Notes on an antibody Fv against a polyketide cyclase/dehydrase

The target is a bacterial polyketide cyclase/dehydrase, possibly one domain of it: MSKVSMSTRIDASANQVWKVLSDFNGIPVFVDAFEKSTMEGLGVGAVRSLTLKSGGPPIVEKLERIDELAKTLSYSIVTSPLPLKDYFSTVEVIDLGSGQCEVKWYSTFEPKDVPEAEAVKIVEGVYTGGFEGLKKLFGAKLLK
The starting antibody, heavy chain (HC) then light chain (LC), each numbered sequentially from its first residue: VH: QVQLLESGAVLARPGTSVKISCKASGFTLTKRVMHWVKQRPGQGLEWIGGNDAGDGEAMYDPKFQGRVTITADTSTSTVFMELSSLRSEDTAVYYCARRQAISLDYWGQGTLVTVSS VL: DIQMTQSPSSLSASVGDRVTITCKASQDISKLLSWYQQKPEKAPKSLIYYTDSLEDGVPSRFSGSGSGTDYTLTISSLQPEDFATYYCLQPGWDTMTFGGGTKVEIK

Structure prediction before any mutation:
């Protein structure tokens, strides 16, 4: 079982950051690799289809858990062109006080037809890109 | 606790320049983008530009490009807006505002600039 | 450059009325929209961020909604202190764009 766990601090309130992260269909707002998202269903069990800017088949993901009090959201891959299987991921927002928060993004998965190191780098790249998008969105500077 | 205190009202002649200030307290200036917003008498809000004191980047609405300069002095926690070649339509209240995420959460009290024709 | 069309430009309503103000963007803005209240001779005050999240201390009679290009501010039961001008803001990647404003007058 392969694992990735990454975190970042954001100079924005936990409530504001959670509002964006908890919008399951809204991930293109901060993950630049995605052109758009469409969603079927509401709440747990909802399925989003993510169109990549690079083209190819969409990434289809299912909302598995959302906890508004704990500010956690978990999702899994239904279908994907990425070389991963059994992908399960959680995003968590931790209030640090003083208008700051920490975002944790972590997953478990198995590599599919690639070495583990390659699968891990792909997931880390997605999370790095998402954290950079969040920092830009939440006031590190004007977003381009 | 966050406060934005702008400089006092200005009376200016056409063709001159004005530089107004916005002193920030209660937060670290280099961790936020600061913006300037214009409001002519009886008119709506109009974005002028912003300054990221952390990396020195400034952005301007194209209609102010070339006449406006927005700068920051981190040692005094102060943002400045300089507007040159003043015209009668530059008579307005000028607000500084702090960007927090996707909103402007704190605003200065406004600086009235009057350009007498 | 994104254009924001806010309507109506003004309205008159009685205390207790439901008031609806709309902003329409020239393109999909993915819920990146905030609402501001400005009383005469005062600085604007942030009301709502990310379409529908109320700022701290904002009364629950204020609500926001929308997606894509169409966004709405609603005051469910207008109060005398709600006499103000309201603005939407789209905080773009390169620029920020305010709507033209809606002046709400209390009869």
Every structure and every verdict on binding below is a prediction computed from a modelled interface, not a measurement.

The first mutant carries one swap, LC tyrosine 50 to tryptophan, and its reference is the starting antibody. Tyr50 sits in CDR-L2, where it lies against Lys19, Val20 and Asp23 of the target and hydrogen-bonds to Asp23. My guess is that this swap weakens binding, so the reference stays as it is. The model does not place Trp50 with confidence, so there are no new contacts to read. A likely reason is that tryptophan keeps an aromatic ring but lacks tyrosine's hydroxyl, in a spot beside a charged aspartate.

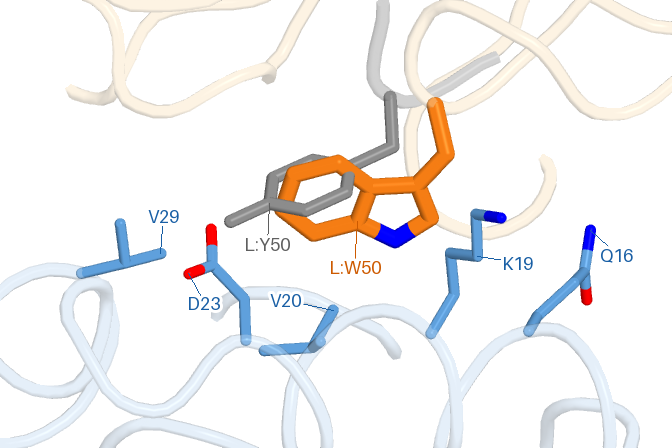
LC tyrosine 50 to tryptophan, with target residues Gln16, Lys19, Val20, Asp23 and Val29; the old side chain is gray, the new one orange and the target blue. The close-ups each come from a single predicted structure, whose polar contacts are dashed; a bond that most other predictions lack is treated as absent in the text.

The next mutant changes LC aspartate 52 to valine, also in CDR-L2. In the reference, Asp52 forms a salt bridge with target Lys19. The swap is predicted to make binding weaker, and it is not kept. Where Val52 ends up is uncertain in the model. The probable cause is charge: valine is neutral and cannot pair with a lysine.

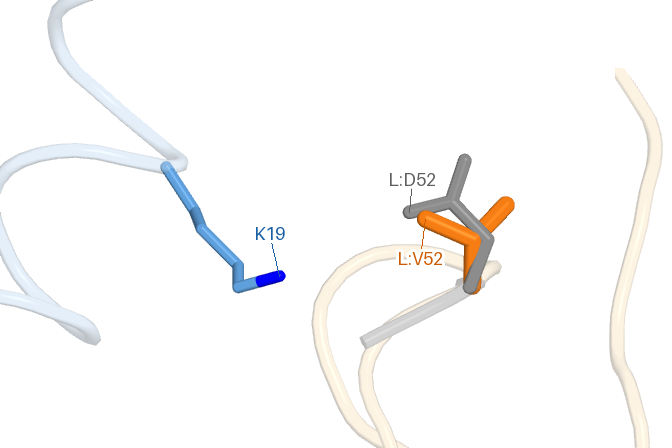
LC aspartate 52 to valine, with target residue Lys19.

Now take LC leucine 32 to phenylalanine, in CDR-L1. Leu32 rests against target Leu137, one greasy side chain on another. For the variant with Phe32 on the light chain, predicted affinity is decreased relative to the reference, which stands unchanged. The new side chain has no reliable position. Phenylalanine is just as hydrophobic but larger, so size is the more likely problem than polarity.

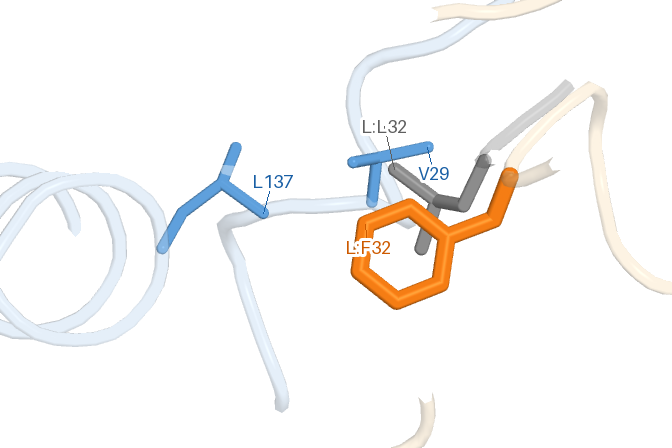
LC leucine 32 to phenylalanine, with target residues Val29 and Leu137.

We return to LC position 50 with tyrosine 50 to serine. The reference still has Tyr50 against target Lys19, Val20 and Asp23, with its hydrogen bond to Asp23. My guess is that the swap to serine weakens binding, and tyrosine stays. Ser50 is not confidently placed. Compare it with tryptophan: serine keeps a hydroxyl and gives up the ring, while tryptophan does the reverse. Both are predicted to be worse, which suggests that the site uses both features of tyrosine.

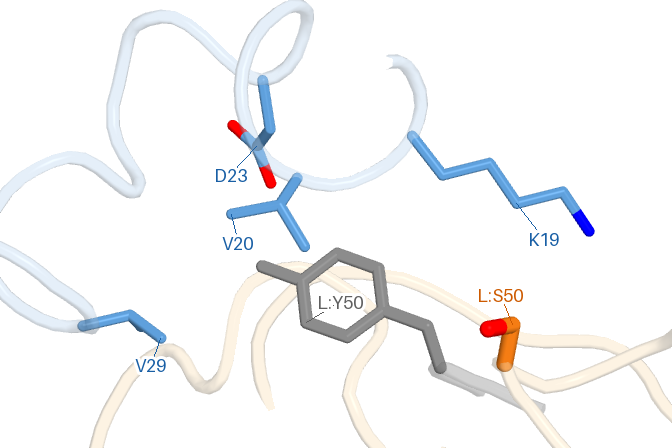
LC tyrosine 50 to serine, with target residues Lys19, Val20, Asp23 and Val29.

The next mutant makes four swaps at once: HC glutamate 57 to aspartate, LC tyrosine 49 to arginine, LC aspartate 52 to glutamate and LC glycine 92 to asparagine. In the reference, HC Glu57 pairs with target Lys144, LC Tyr49 lies on target Gln16, LC Asp52 pairs with target Lys19, and LC Gly92 only grazes target Leu143. Together these swaps are predicted to make binding weaker, and none is carried forward. None of the four new side chains has a trustworthy pose. Two of the swaps keep the negative charge and change only the length of the side chain, while Arg49 brings a positive charge near target Lys19, which may hurt. The mutant cannot say which swap is to blame.

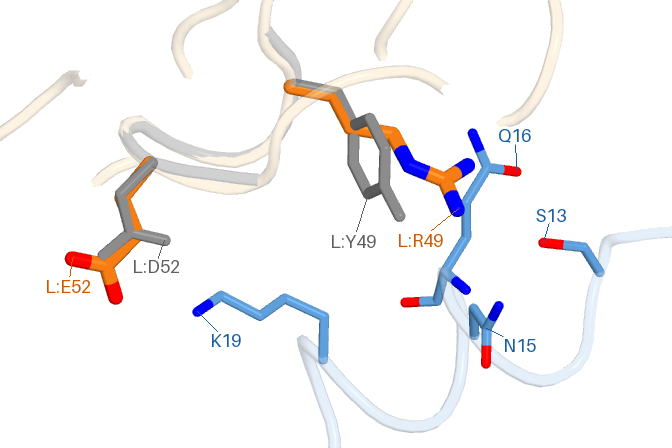
LC tyrosine 49 to arginine and LC aspartate 52 to glutamate, laid onto the earlier design's pose, with target residues Ser13, Asn15, Gln16 and Lys19.

Another fourfold mutant follows: HC lysine 31 to leucine, HC alanine 101 to proline, HC isoleucine 102 to alanine and LC threonine 51 to alanine. In the reference, HC Lys31 lies against target Asp11, HC Ala101 against target Phe138 and HC Ile102 against target Leu137, while LC Thr51 has no lasting contact with the target. For this combined variant, predicted affinity is decreased relative to the reference, which is retained. The new residues are not confidently modelled. Leucine gives up a positive charge near an aspartate, and Ala102 offers less hydrophobic surface than isoleucine. Either could contribute, but the swaps were not separated.

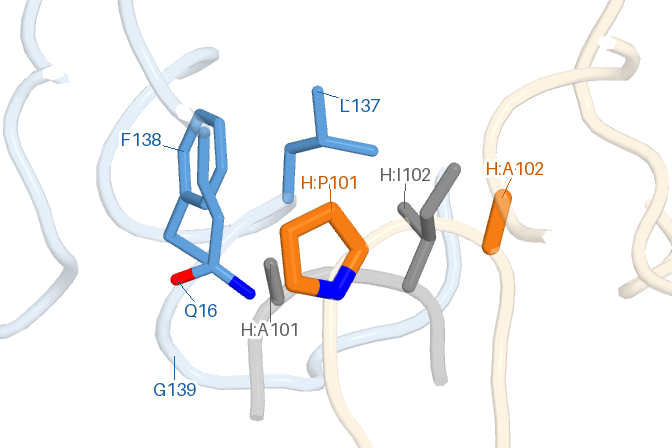
HC alanine 101 to proline and HC isoleucine 102 to alanine, with target residues Gln16, Leu137, Phe138 and Gly139.

Next comes a single swap in CDR-L2, LC serine 53 to alanine. Ser53 sits against target Lys19. My guess is that the swap strengthens binding, and by a large margin, so Ala53 enters the reference. Ala53 still touches Lys19, and the model even loses a salt bridge elsewhere, between HC Asp55 and target Lys141. The listed contacts therefore do not explain the size of the gain.

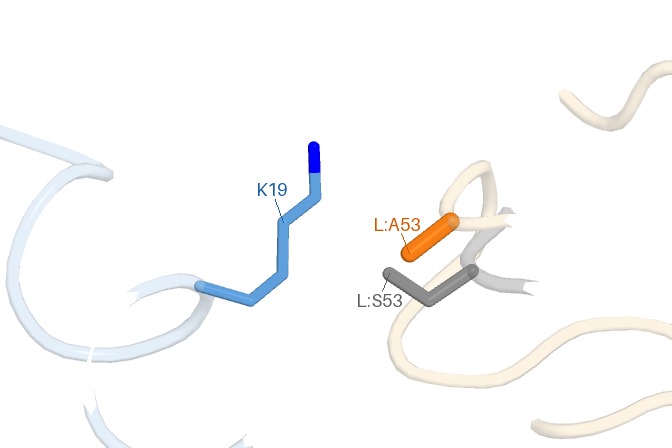
LC serine 53 to alanine, with target residue Lys19.

On top of Ala53, the next mutant combines HC alanine 58 to threonine, HC arginine 99 to phenylalanine, HC isoleucine 102 to leucine and LC serine 30 to lysine. In the reference, Ala58 makes no steady contact, Arg99 grazes target Leu137, and Ser30 grazes target Val29. Ile102 lies on target Leu137 and Phe138, and its backbone hydrogen-bonds to target Gln16. Together the four swaps are predicted to make binding stronger, and all four are carried forward. Phe99 now rests on target Ala140, Leu102 keeps Leu137 and Phe138 but not the hydrogen bond to Gln16, Lys30 comes near target Val29 and Glu35, and Thr58 touches nothing steadily. HC Val33 also gains contact with Ala140, and HC Met59 with Leu142. Trading a charged arginine for an aromatic ring beside nonpolar residues is a plausible source of the gain, but no single swap can be credited.

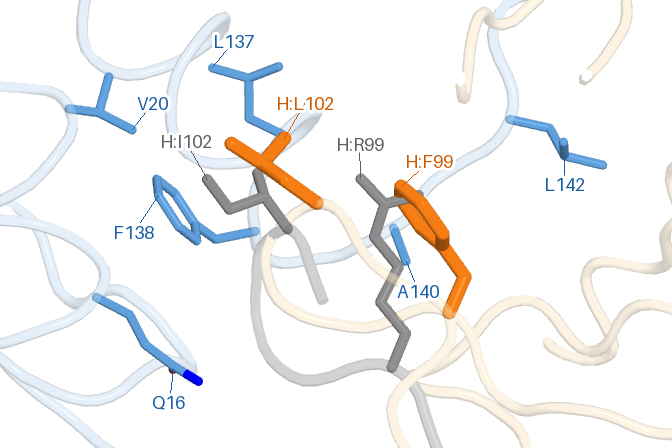
HC isoleucine 102 to leucine and HC arginine 99 to phenylalanine, with target residues Gln16, Val20, Leu137, Phe138, Ala140 and Leu142.

With those swaps in place, HC alanine 101 to leucine is tried in CDR-H3. Ala101 lies against target Gln16. For the variant with Leu101 on the heavy chain, predicted affinity is decreased relative to the reference, and alanine stays. This happens even though Leu101 touches both Gln16 and Phe138 and gains a backbone-to-backbone hydrogen bond with Leu137. Other bonds appear too, including a salt bridge between HC Glu57 and target Lys144. On the other side of the ledger, HC Val33 and Phe99 leave Ala140, and HC Leu102 leaves Phe138. The larger side chain may displace its neighbours. Counting new contacts would have misled us here.

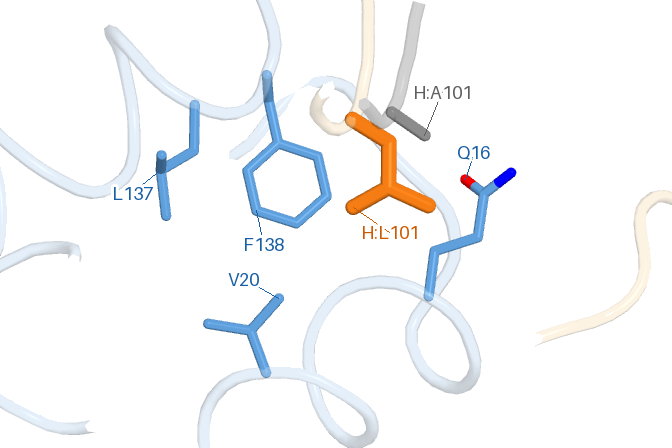
HC alanine 101 to leucine, with target residues Gln16, Val20, Leu137 and Phe138.

One position earlier, HC glutamine 100 is swapped to leucine. Gln100 hydrogen-bonds to target Gln16. My guess is that the swap weakens binding, so glutamine stays. Leu100 only skims target Asp11 and Phe138, and HC Leu102 loses its contact with Phe138. The simple reading is that a nonpolar side chain cannot replace the hydrogen bond to Gln16.

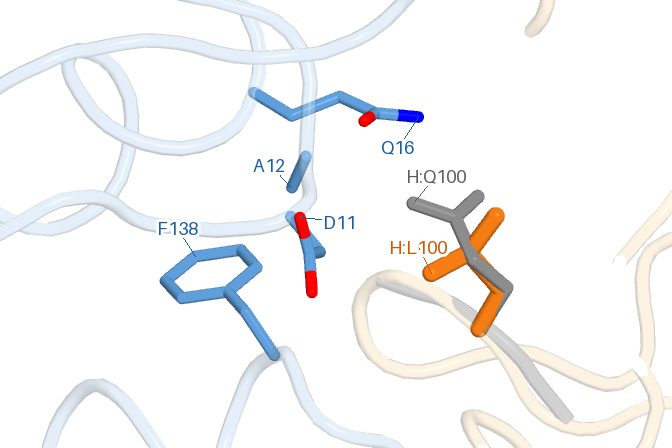
HC glutamine 100 to leucine, with target residues Asp11, Ala12, Gln16 and Phe138.

LC threonine 51 to alanine now appears alone. Thr51 has no steady contact with the target. The swap is predicted to make binding stronger, and Ala51 joins the reference. Ala51 touches nothing steadily either. Nearby, LC Tyr49 gains contact with target Lys19 while LC Tyr50 loses it. The contacts give no clear reason for the improvement. The same swap was part of an earlier losing fourfold mutant, so that loss need not have come from position 51.

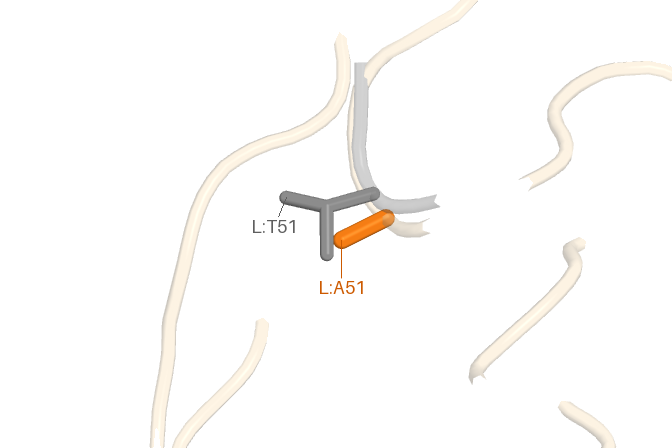
LC threonine 51 to alanine; no target residue is close enough to be drawn.

The following mutant combines HC glutamine 100 to lysine, LC lysine 31 to asparagine, LC tyrosine 50 to lysine and LC threonine 95 to isoleucine. In the reference, Gln100 hydrogen-bonds to target Gln16, Lys31 pairs with target Asp23, Tyr50 touches target Val20 and Asp23 and hydrogen-bonds to Asp23, and Thr95 grazes target Leu142. For this variant, predicted affinity is greatly decreased relative to the reference, and nothing is kept. Lys100 moves onto target Ala12, Asn31 only brushes Asp23, and Ile95 still grazes Leu142. Lys50 does form a salt bridge with Asp23, and it also lies against Val20 and Lys19. Salt bridges also appear from HC Arg32 to Asp11 and from LC Asp52 to Lys19. One plausible cost is a lysine placed beside target Lys19, but the four effects cannot be separated.

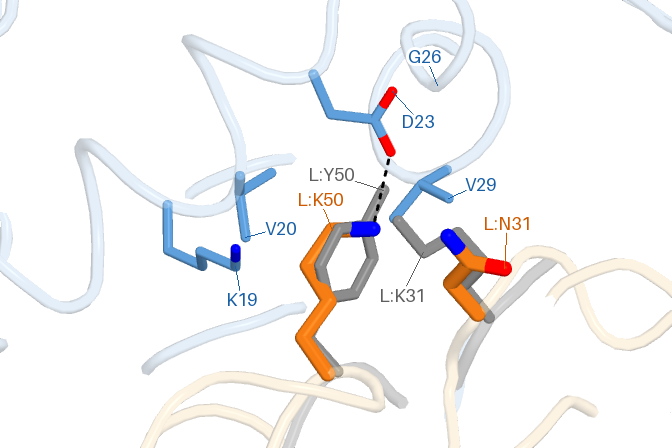
LC tyrosine 50 to lysine and LC lysine 31 to asparagine, with target residues Lys19, Val20, Asp23, Gly26 and Val29.

Next, HC phenylalanine 99 is swapped to isoleucine. Phe99 makes light contact with target Leu137, Gly139 and Ala140. My guess is that the swap leaves binding unchanged, and the reference keeps phenylalanine. Ile99 rests on Ala140, and HC Met59 gains contact with target Lys144. Both side chains are hydrophobic, which may be most of what this spot asks for.

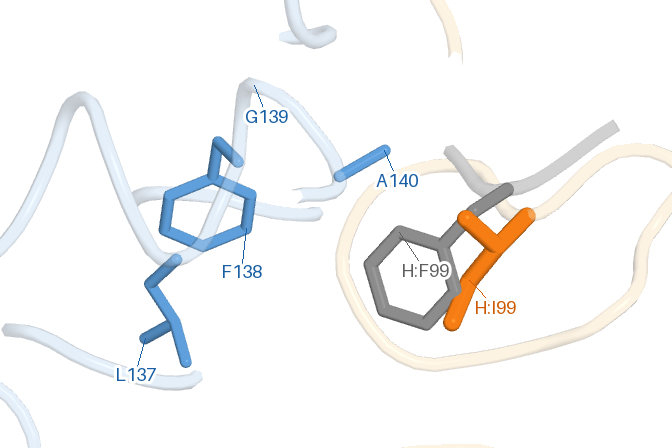
HC phenylalanine 99 to isoleucine, with target residues Leu137, Phe138, Gly139 and Ala140.

The next mutant changes HC leucine 102 to tryptophan. Leu102 lies against target Leu137. The swap is predicted to make binding much weaker, and leucine stays. Trp102 still touches Leu137 and adds a hydrogen bond from its side chain to that residue's backbone. However, LC Lys30 loses target Val29 and LC Tyr49 loses target Lys19. Tryptophan's bulk is the likely culprit.

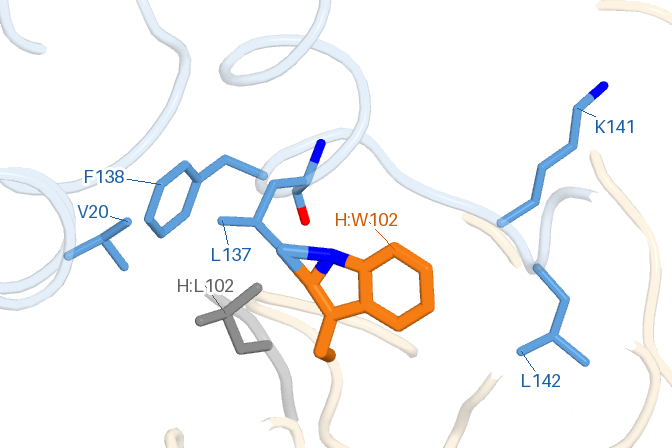
HC leucine 102 to tryptophan, with target residues Val20, Leu137, Phe138, Lys141 and Leu142.

At the same position, HC leucine 102 is swapped to isoleucine, the residue the starting antibody had. Leu102 again begins against target Leu137. For this variant, predicted affinity is increased relative to the reference, and Ile102 is adopted. It keeps its contact with Leu137 and adds a backbone-to-backbone hydrogen bond with it. HC Arg32 now hydrogen-bonds to the backbone of Phe138, HC Val33 forms a backbone-to-backbone bond with Gly139, and HC Asp52 meets Leu142, while LC Tyr49 loses Lys19. Leucine and isoleucine are equally greasy and differ in shape, so shape is the likely reason.

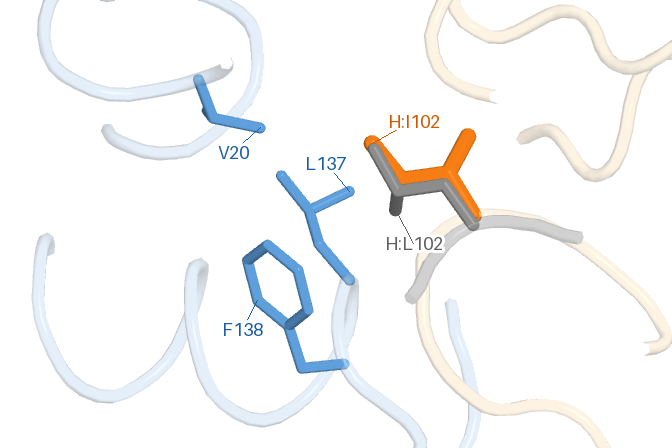
HC leucine 102 to isoleucine, with target residues Val20, Leu137 and Phe138.

This last mutant is the best of the series, predicted to bind far better than the starting antibody. It differs from the start by HC Thr58 and Phe99 and LC Lys30, Ala51 and Ala53: VH: QVQLLESGAVLARPGTSVKISCKASGFTLTKRVMHWVKQRPGQGLEWIGGNDAGDGETMYDPKFQGRVTITADTSTSTVFMELSSLRSEDTAVYYCARFQAISLDYWGQGTLVTVSS VL: DIQMTQSPSSLSASVGDRVTITCKASQDIKKLLSWYQQKPEKAPKSLIYYADALEDGVPSRFSGSGSGTDYTLTISSLQPEDFATYYCLQPGWDTMTFGGGTKVEIK

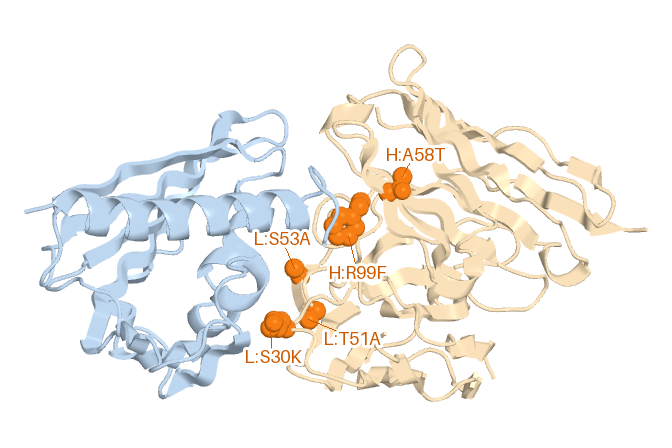
The whole final complex, with the target pale blue, the binder pale orange and the side chains that differ from the start shown as orange spheres.

What does this target want from a binder? The predictions favor a snug, mostly hydrophobic heavy-chain loop against the target's 137 to 142 stretch. At HC 102, isoleucine is preferred over leucine in the later background, and tryptophan is much worse. Keep HC 101 small: leucine loses there, and proline was tested only in a losing group. Phenylalanine or isoleucine serves equally well at HC 99. HC 100 should stay glutamine, which can hydrogen-bond to target Gln16.

On the light chain, Tyr50 is the clearest anchor, because tryptophan and serine each lose alone and lysine appears in a heavily losing group. Leucine suits LC 32 better than phenylalanine. An acid at LC 52 suits target Lys19 better than valine, although that salt bridge is not among the final model's contacts. Lysine at LC 31 pairs with target Asp23, and its loss came only within a group. Alanine is favored at LC 51 and 53, for reasons the contacts do not show.

Avoid oversized side chains in the tight hydrophobic spots, nonpolar swaps where a charge or hydrogen bond is in use, and extra positive charge near target Lys19. That last warning is tentative, since it rests on grouped swaps. HC Lys31 also sits close to target Arg9 in the final model, a pairing of like charges that may be worth revisiting. Finally, judge a swap by its predicted effect on the whole interface, since a mutant can gain contacts and still be predicted to bind less well.